# Tuning an antibody Fv against a Ramlibacter CsbD-like protein

The starting design is an antibody Fv that sits across the helices and adjoining loop of a CsbD-like domain-containing protein from Ramlibacter. All structures and binding effects here are computed predictions, not measurements.

Target sequence: MDQVQQLQRWGAAHGAARDAERQAALEGGDVRKKLQQQARALREQADRMHAEIYGQIGRRAELRPSA

Starting design: VH: QVQLQESGPGLVKPSETLSLTCTVSGGSTQPVFTLWGWIRQPPGKGLEWIGSIPQYGSAYYNPSLKSRVTISVDTSKNQFSLKMNSMTAADTAVYYCAREGYSPGPSNYQSIIVIFDYWGQGTLVTVSS VL: QSALTQPPSVSGAPGQRVAISCTGSSANIGGGYYVHWYQQLPRTAPKLLIYGDSQRASGVPDRFSGSQSGTSASLVITGLQPEDEADYFCQSFDFSDKANVFGTGTKVTVL

In silico complex, binder last:
């Protein structure tokens, strides 16, 4: 997977986490707690994706096999 | 055009905490594909990366400084900040904030380059009794 | 020791060619990480000069060129001008430290 695609996937994962955080903030009680748990999981996933990208940014990628 | 400006105290006592803020103008701290960095330069010496924070997510730190450094972003004020605990005379330096821009690689469209493409003017921080 | 190695200084007369080496290791330049170069004029902030080994930043004259091979990179200034008198730093990423790493810096003196 090329680095541009990895960065785009992170952007989408970040957006999903941000949307879940906003939805949780609109609720209360047990619904809010459930949504906060889901939002935390999405945030952790997005952070892992960026950390993997950061260790490889600025590295020459191998050429793709013939398209 | 993006402009960055450091602000904070120029004098810090030993063992105290440095707190610096970088204000971003002509742009936003909200671009999806950007990191915000802090770099320092002791007088007459070279550059040392302190850390960088992506617009969203956790900061990355120079391992030699990680135990006493915190970087954060305040998107509502178009600012990002540096806190550095337990300052000593060895920490006397010019402190720069900078933008780390993402760009496609020059010879391989599948790679990403991250470069410090905009720098603040720097602020001298002296650690003295 | 996580700095990239550069000569402390180089000098040349106006119009001459100077070259600045930047030597790293397999953990950074030799590991496939791009090299970037910054110019720091006296009492100013660094400014991006060359990125991605050889690409000139906007407004940089073509007398500045960069190259990379193996664990090393080089910045070449041809047609040396008085305004080129500055400190020059290379920069890459070190995989072992997961850290940005700058070179030790080279002062260019125009005679």
């Amino acid at each position: 997977m090329d680095q541009v695609q990895q960065l785009q996937r992170w952007g989408a994962a970040h957006g999903a986490a941000r949307d879940a955080e906003r939805q949780a903030a609109l609720e209360g009680g047990d619904v809010r707690k459930k949504l906060q748990q889901q939002a935390r999981a999405l945030r952790e996933q997005a952070d892992r994706m960026h950390a993997e990208i950061y260790g490889q940014i600025g590295r020459r990628a191998e050429l793709r096999p013939s398209a | 055009q993006v402009q960055l400006q450091e602000s904070g105290p120029g004098l810090v006592k030993p063992s105290e905490t440095l707190s610096l803020t970088c204000t971003v103008s002509g742009g936003s701290t909200q671009p999806v594909f950007t990191l915000w960095g802090w770099i320092r330069q002791p007088p007459g010496k070279g550059l040392e990366w302190i850390g960088s924070i992506p617009q969203y997510g956790s900061a990355y730190y120079n391992p030699s400084l990680k135990s006493r450094v915190t970087i954060s972003v305040d998107t509502s004020k178009n600012q990002f900040s540096l806190k550095m605990n337990s300052m000593t005379a060895a920490d006397t330096a010019v402190y720069y904030c900078a933008r780390e821009g993402y760009s496609p690689g020059p010879s391989n469209y599948q790679s990403i380059i991250v470069i410090f493409d905009y720098w603040g003017q720097g602020t001298l921080v002296t650690v003295s009794s | 020791q996580s700095a990239l190695t550069q000569p402390p200084s180089v000098s040349g007369a106006p119009g001459q060619r100077v070259a600045i080496s930047c030597t790293g290791s397999s953990a950074n330049i030799g590991g496939g990480y791009y090299v970037h170069w910054y110019q720091q004029l006296p009492r100013t902030a660094p400014k991006l000069l060359i990125y991605g080994d050889s690409q000139r930043a906007s407004g940089v004259p073509d007398r500045f060129s960069g190259s990379q091979s193996g664990t090393s990179a080089s910045l070449v200034i041809t047609g040396l001008q008085p305004e080129d008198e500055a400190d020059y730093f290379c920069q890459s990423f070190d995989f072992s430290d997961k850290a940005n790493v700058f070179g030790t810096g080279t002062k260019v003196t125009v005679l």

Numbering is sequential along each chain, not by an antibody scheme. Binder residues carry VH or VL, and all others are the target's.

VH covers the helices: VH F33 lies against target L7 and W10, while VH Y60 hydrogen-bonds to H50 and rests on A51 and Y54. CDR-H3 reaches both the target's N-terminus and its loop at I57 and G58. VL follows that loop from Y54 to R60, where VL D53 forms a salt bridge. Each step mutates the template, meaning the best design so far, and is compared with it.

## Around target D47, H50 and Y54

Step 1 is VH E100→S in CDR-H3, where the glutamate only grazes target Y54. The predicted verdict is an equivalent binder, so the template stays. Serine finds no lasting partner, and VH V32, L35 and P54 lose their packing. Apparently the glutamate contributes little here.

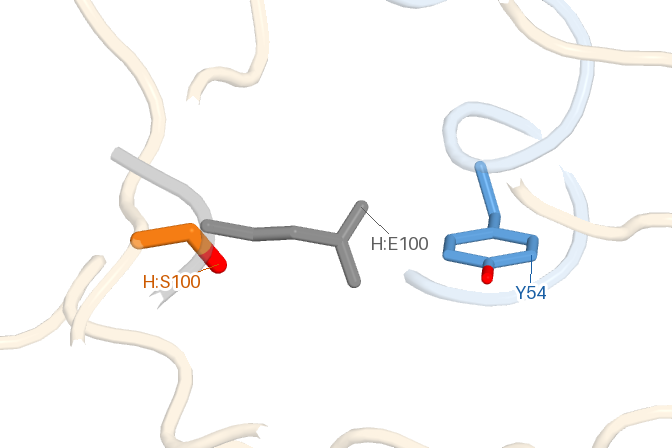
VH E100→S beside target Y54, with the old side chain gray, the new one orange and target residues blue. These views use one predicted model apiece and draw its polar contacts as dashes; the text counts only contacts that most of the models share.

Step 2, VH S58→G, changes a CDR-H2 serine that brushes target D47. The prediction is a probable improvement, and this becomes the template. Glycine is just as marginal against D47, so the contacts don't explain the gain.

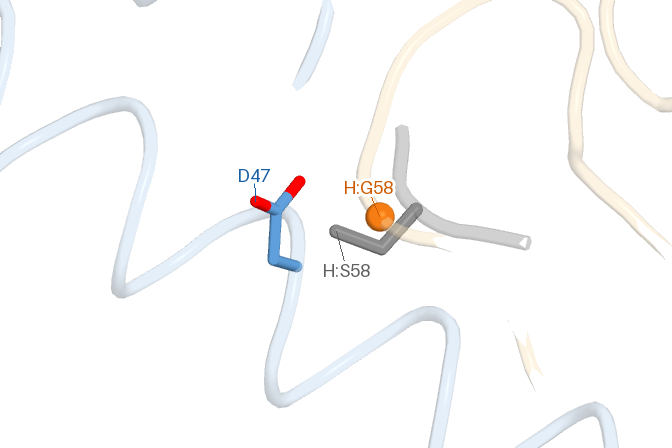
VH S58→G beside target D47.

Step 3 is VH Y60→D in CDR-H2. The tyrosine covers target H50, A51 and Y54, hydrogen-bonding to H50 and the A51 backbone. The mutation shifts predicted binding sharply for the worse and is discarded. The variant cannot be placed reliably on the target, probably because a short, charged side chain replaces neither the ring's surface nor its reach.

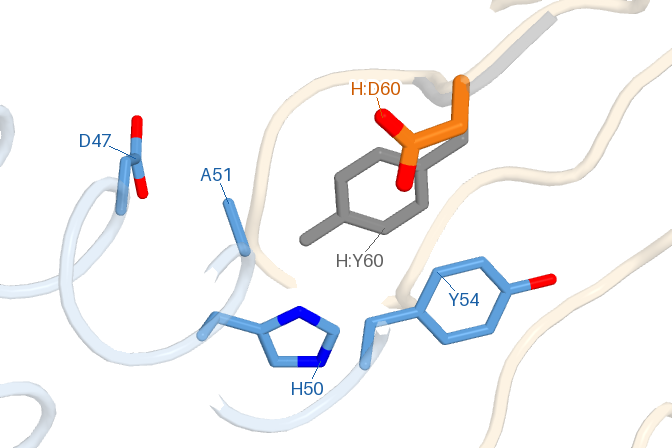
VH Y60→D, laid onto the earlier design's pose, with target D47, H50, A51 and Y54.

Step 4, VH Y102→W, enlarges a CDR-H3 ring resting on target I57. It is computed to be affinity-reducing and is dropped. Tryptophan also reaches L7 and Y54, and new contacts appear elsewhere, but VH L35 and P54 lose their packing and VH Y60 loses its bond to A51. The extra bulk may displace its neighbors.

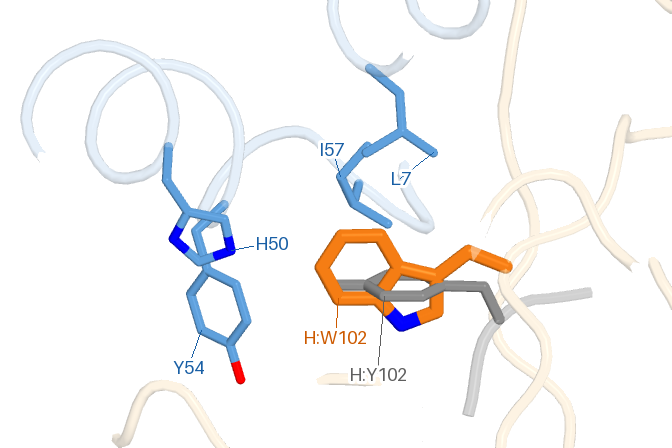
VH Y102→W among target L7, H50, Y54 and I57.

Step 5 pairs VH E100→F with VL N100→D in CDR-L3. In this template, both original residues hydrogen-bond to target Y54. The variant is a weaker predicted binder and is set aside. Both bonds disappear, although VH Y56 gains contact with R18. Losing polar partners for Y54 may matter, but neither mutation can be blamed alone.

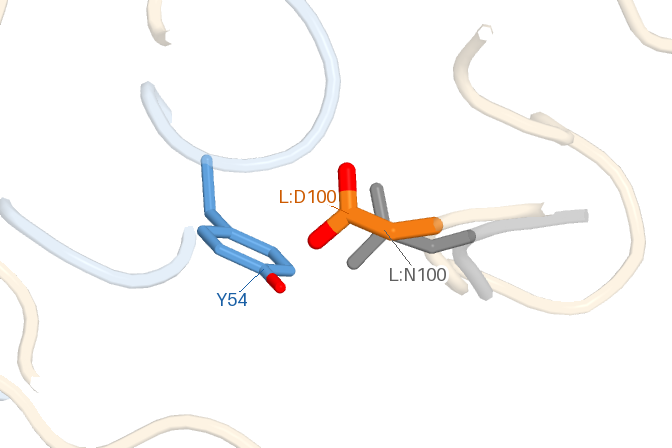
VL N100→D beside target Y54.

## The W10 face and the loop around R59

Step 6, VH V32→I, lengthens a CDR-H1 side chain touching target W10 and H14. The computed verdict is an equivalent binder, and valine stays. Isoleucine touches only W10, so its added carbon seems to buy nothing.

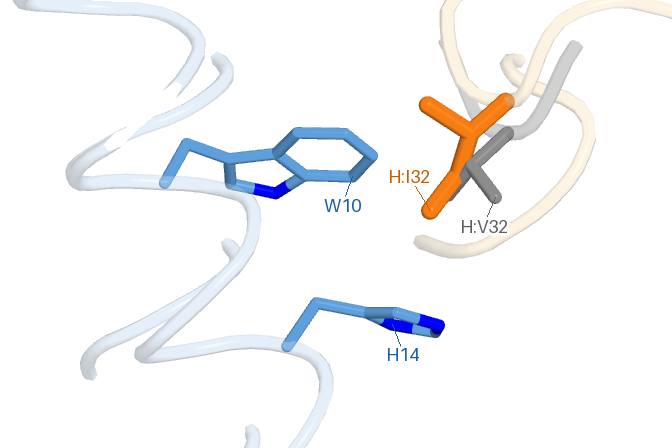
VH V32→I with target W10 and H14.

Step 7 is VL Y34→Q in CDR-L1. The tyrosine lies along target G58, R59 and R60, and its backbone bonds to that of G58. In the prediction this is a probable wash, leaving the template unchanged. Glutamine keeps the G58 bond and packing but gives up R59 and R60, while VH L35 picks up H50. The backbone bond may matter more than the ring.

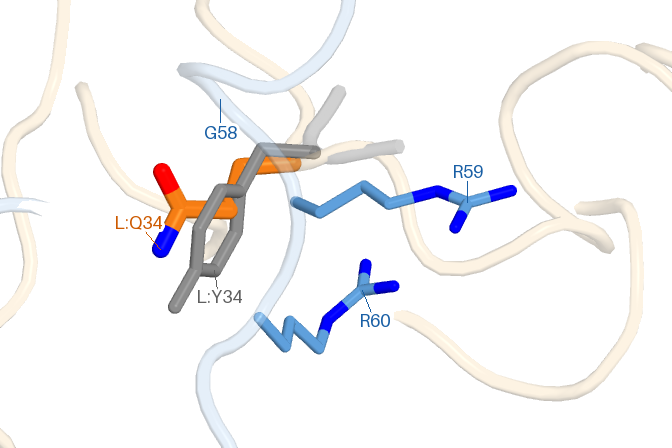
VL Y34→Q with target G58, R59 and R60.

Step 8, VH Y56→P, removes a CDR-H2 ring that leans on target H14. It leaves modelled binding about where it was and is not kept. Proline makes no consistent contact, suggesting that the H14 interaction is dispensable in this template.

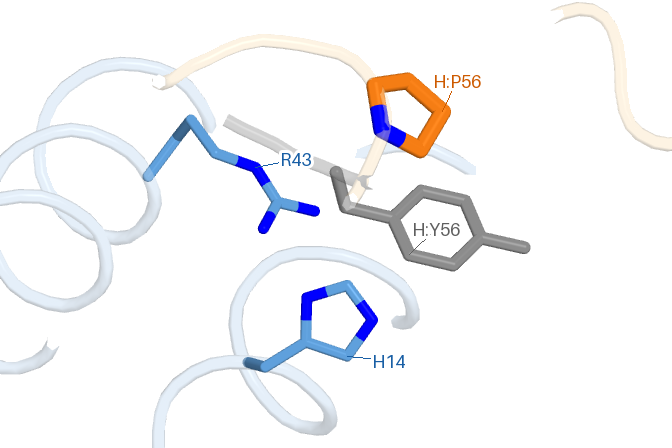
VH Y56→P near target H14 and R43.

Step 9 is VH S111→N in CDR-H3, where serine skims target Q3, R59 and A61. The prediction classes it as affinity-neutral, so serine stays. Asparagine settles against A61, apparently too peripheral a contact to matter.

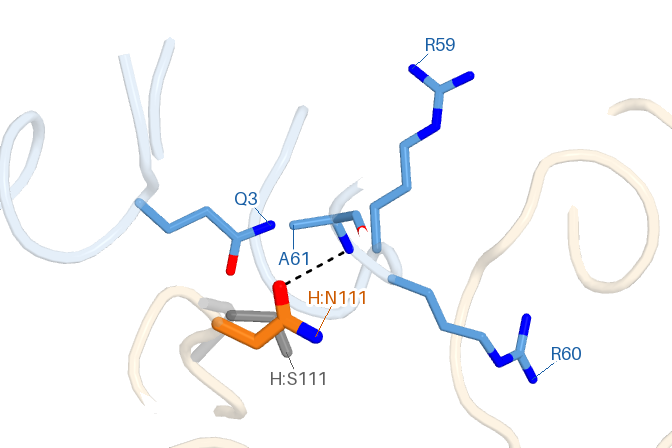
VH S111→N with target Q3, R59, R60 and A61.

Step 10 combines VH F33→Y with the same VH S111→N. The CDR-H1 phenylalanine nestles among target L7, W10, H50, I53 and I57. Set against the template, the variant is predicted to bind about equally well, and neither mutation is kept. Tyrosine retains L7 and W10, while asparagine touches Q3 and A61. An aromatic ring against L7 and W10 may be enough.

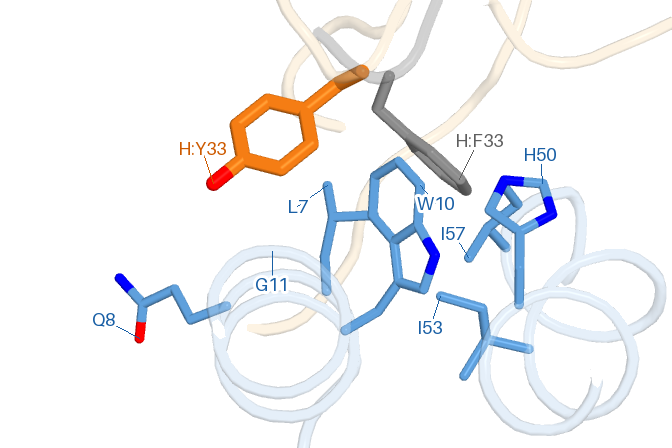
VH F33→Y among target L7, Q8, W10, G11, H50, I53 and I57.

## CDR-H2 and the light-chain loops

Step 11 makes VH Y56→W and VH Y60→G, changing the rings that meet target H14 and the H50, A51 and Y54 patch, respectively. The predicted verdict is a severely impaired binder, which is discarded. No dependable binding arrangement emerges. Step 3 makes the loss of VH Y60 the likelier cause, though the tryptophan is not tested alone.

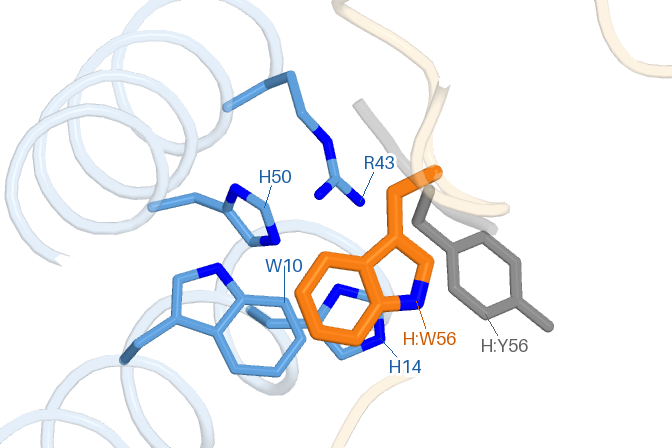
VH Y56→W, laid onto the earlier design's pose, with target W10, H14, R43 and H50.

Step 12 pairs VH P54→S in CDR-H2 with VL N100→Q. The proline sits against target H50, and the asparagine hydrogen-bonds to Y54. The calculation indicates a probable impairment, so the template stays. Serine has no stable contact, glutamine only brushes Y54, and VH L35 and VH I112 lose their packing with target Y54 and V4, respectively. Less nonpolar surface at H50 could contribute, but the two effects cannot be separated.

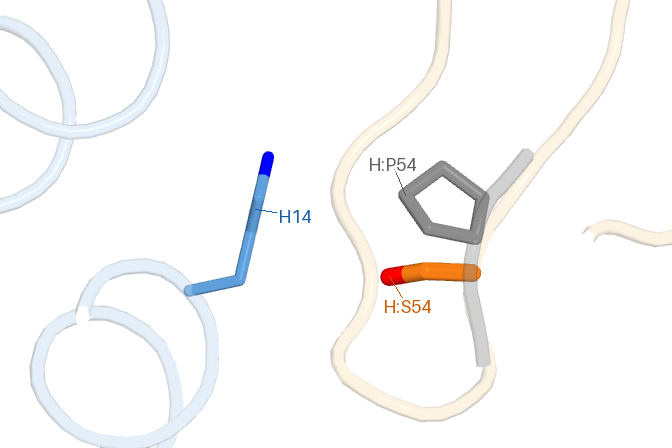
VH P54→S with target H14, the old binder laid onto the new pose.

Step 13, VL Y34→D, returns to the tyrosine along target G58, R59 and R60. It shifts predicted binding unfavorably and is dropped. Aspartate keeps only the backbone bond to G58. VL Y33 gains packing with G55, but VH I112 loses its own bond to G58. Since glutamine is tolerated, the likely problem is aspartate's charge or shorter reach, even with target arginines nearby.

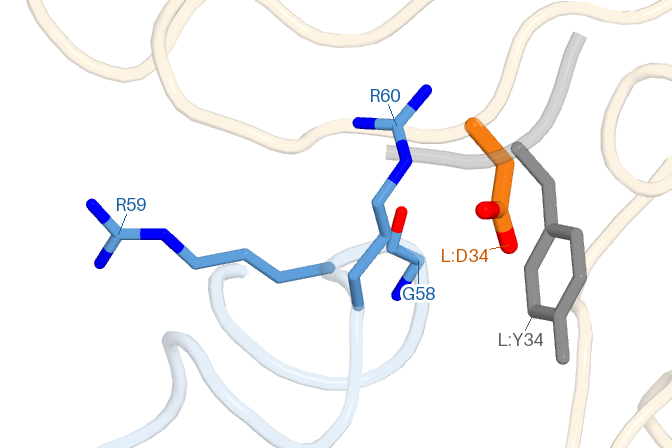
VL Y34→D with target G58, R59 and R60.

## VH against the helices and the N-terminus

Step 14 is VH F33→L, replacing the ring surrounded by target L7, W10, H50, I53 and I57. It is classed as affinity-reducing in the prediction, and phenylalanine stays. Leucine holds none of these contacts steadily, and VH I112 slips off I57. With tyrosine tolerated in step 10, this site seems to need an aromatic ring's size and shape as well as hydrophobicity.

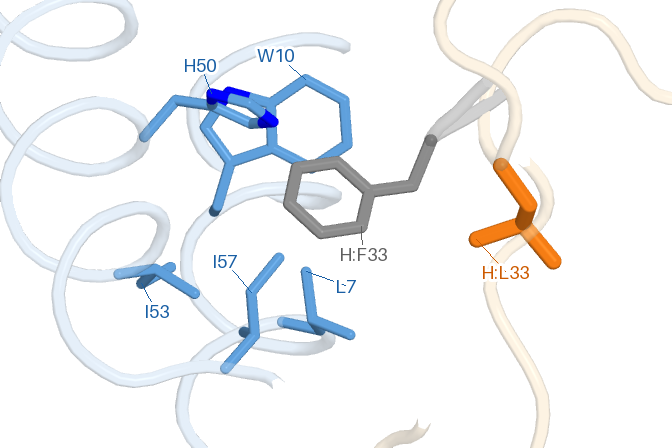
VH F33→L among target L7, W10, H50, I53 and I57.

Step 15 combines VH P54→L with VH Q110→G in CDR-H3. The proline touches target H50, and the glutamine lies against D2. The variant is a far stronger predicted binder and becomes the template. Leucine spans W10 and H50, while the glycine backbone hydrogen-bonds to those of Q3 and V4. VH Y56 gains contact with R18 and a bond from its backbone to R43. VL Y33 moves its packing from G58 to G55, and VH L35 and VL N100 loosen their hold on Y54.

Leucine plausibly fills space between the helices, and glycine may let CDR-H3 fit the target's main chain more closely. Because they arrive together, neither gets the credit alone.

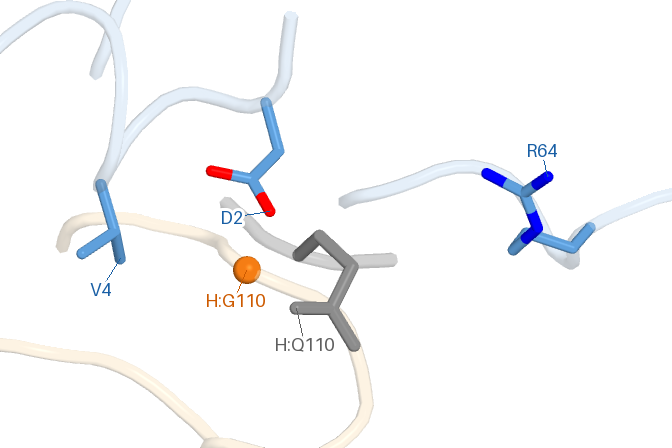
VH Q110→G with target D2, V4 and R64.

Step 16 is VH L35→D in CDR-H1, where leucine now makes only glancing contact with target H50 and Y54. The computed verdict is a greatly impaired binder, and it is discarded. The complex has no trustworthy pose. Such light contacts don't explain the loss, but burying a charge beneath the binding loops might.

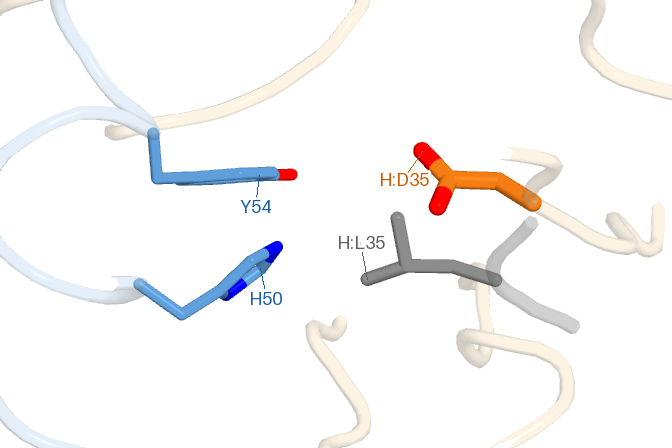
VH L35→D near target H50 and Y54.

Step 17, VH G58→S, reverses step 2 at the position that grazes target D47. The prediction is a probable improvement, and the variant becomes the template. Serine still hardly meets D47, but elsewhere the VL I29 backbone bonds to R60 and VL K98 bonds to the A51 backbone. Each direction is favored in a different template, so the preference may depend on context, perhaps the nearby VH L54. Local contacts don't settle it.

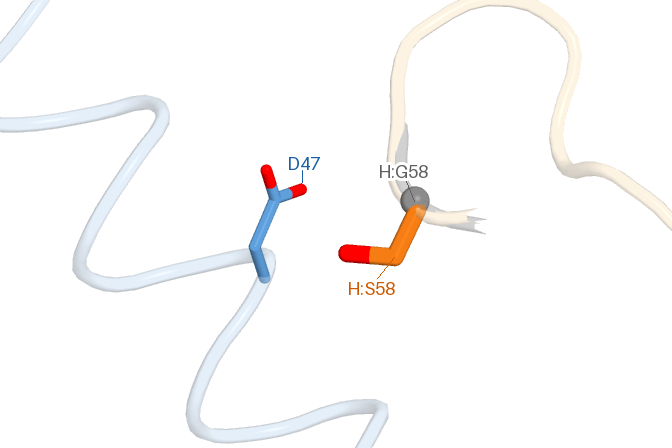
VH G58→S beside target D47.

## The whole interface

The best design is the one from step 17. It differs from the start only by VH P54→L and VH Q110→G, and it is predicted to bind far better, with a confidently modelled interface.

Final design: VH: QVQLQESGPGLVKPSETLSLTCTVSGGSTQPVFTLWGWIRQPPGKGLEWIGSILQYGSAYYNPSLKSRVTISVDTSKNQFSLKMNSMTAADTAVYYCAREGYSPGPSNYGSIIVIFDYWGQGTLVTVSS VL: QSALTQPPSVSGAPGQRVAISCTGSSANIGGGYYVHWYQQLPRTAPKLLIYGDSQRASGVPDRFSGSQSGTSASLVITGLQPEDEADYFCQSFDFSDKANVFGTGTKVTVL

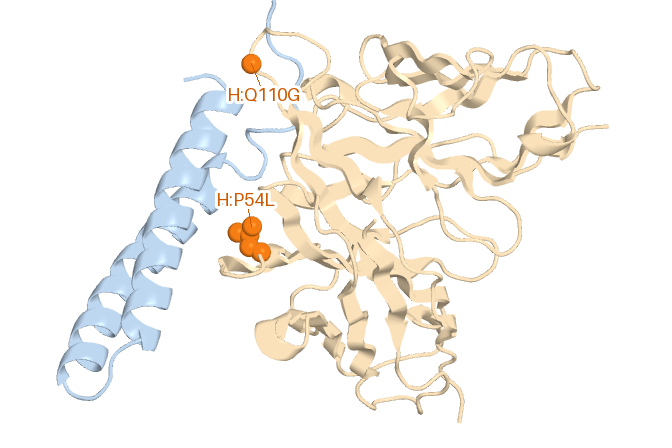
The final complex, with the target pale blue, the binder pale orange and side chains that differ from the start as orange spheres.

On the helices, the predictions favor aromatic and nonpolar side chains: tyrosine at VH 60 over target H50, A51 and Y54, phenylalanine or tyrosine at VH 33 against L7 and W10, and tyrosine at VH 102 beside L7 and I57. They also favor leucine at VH 54 together with glycine at VH 110, a pairing that combines helix packing with backbone bonds to Q3 and V4.

Along the target's loop, the modelled grip relies heavily on backbone hydrogen bonds from VH I112 and CDR-L1, with VL D53 and VL Q68 holding target R60. VL 34 accepts tyrosine or glutamine. Isoleucine at VH 32, proline at VH 56, serine at VH 100 and asparagine at VH 111 make little predicted difference in the templates where they are tried.

The predictions argue against aspartate at VH 35, VH 60 or VL 34, leucine at VH 33 and tryptophan at VH 102. They also favor caution at positions with little direct contact: keep VH L35, and recheck VH 58 whenever its neighbors change.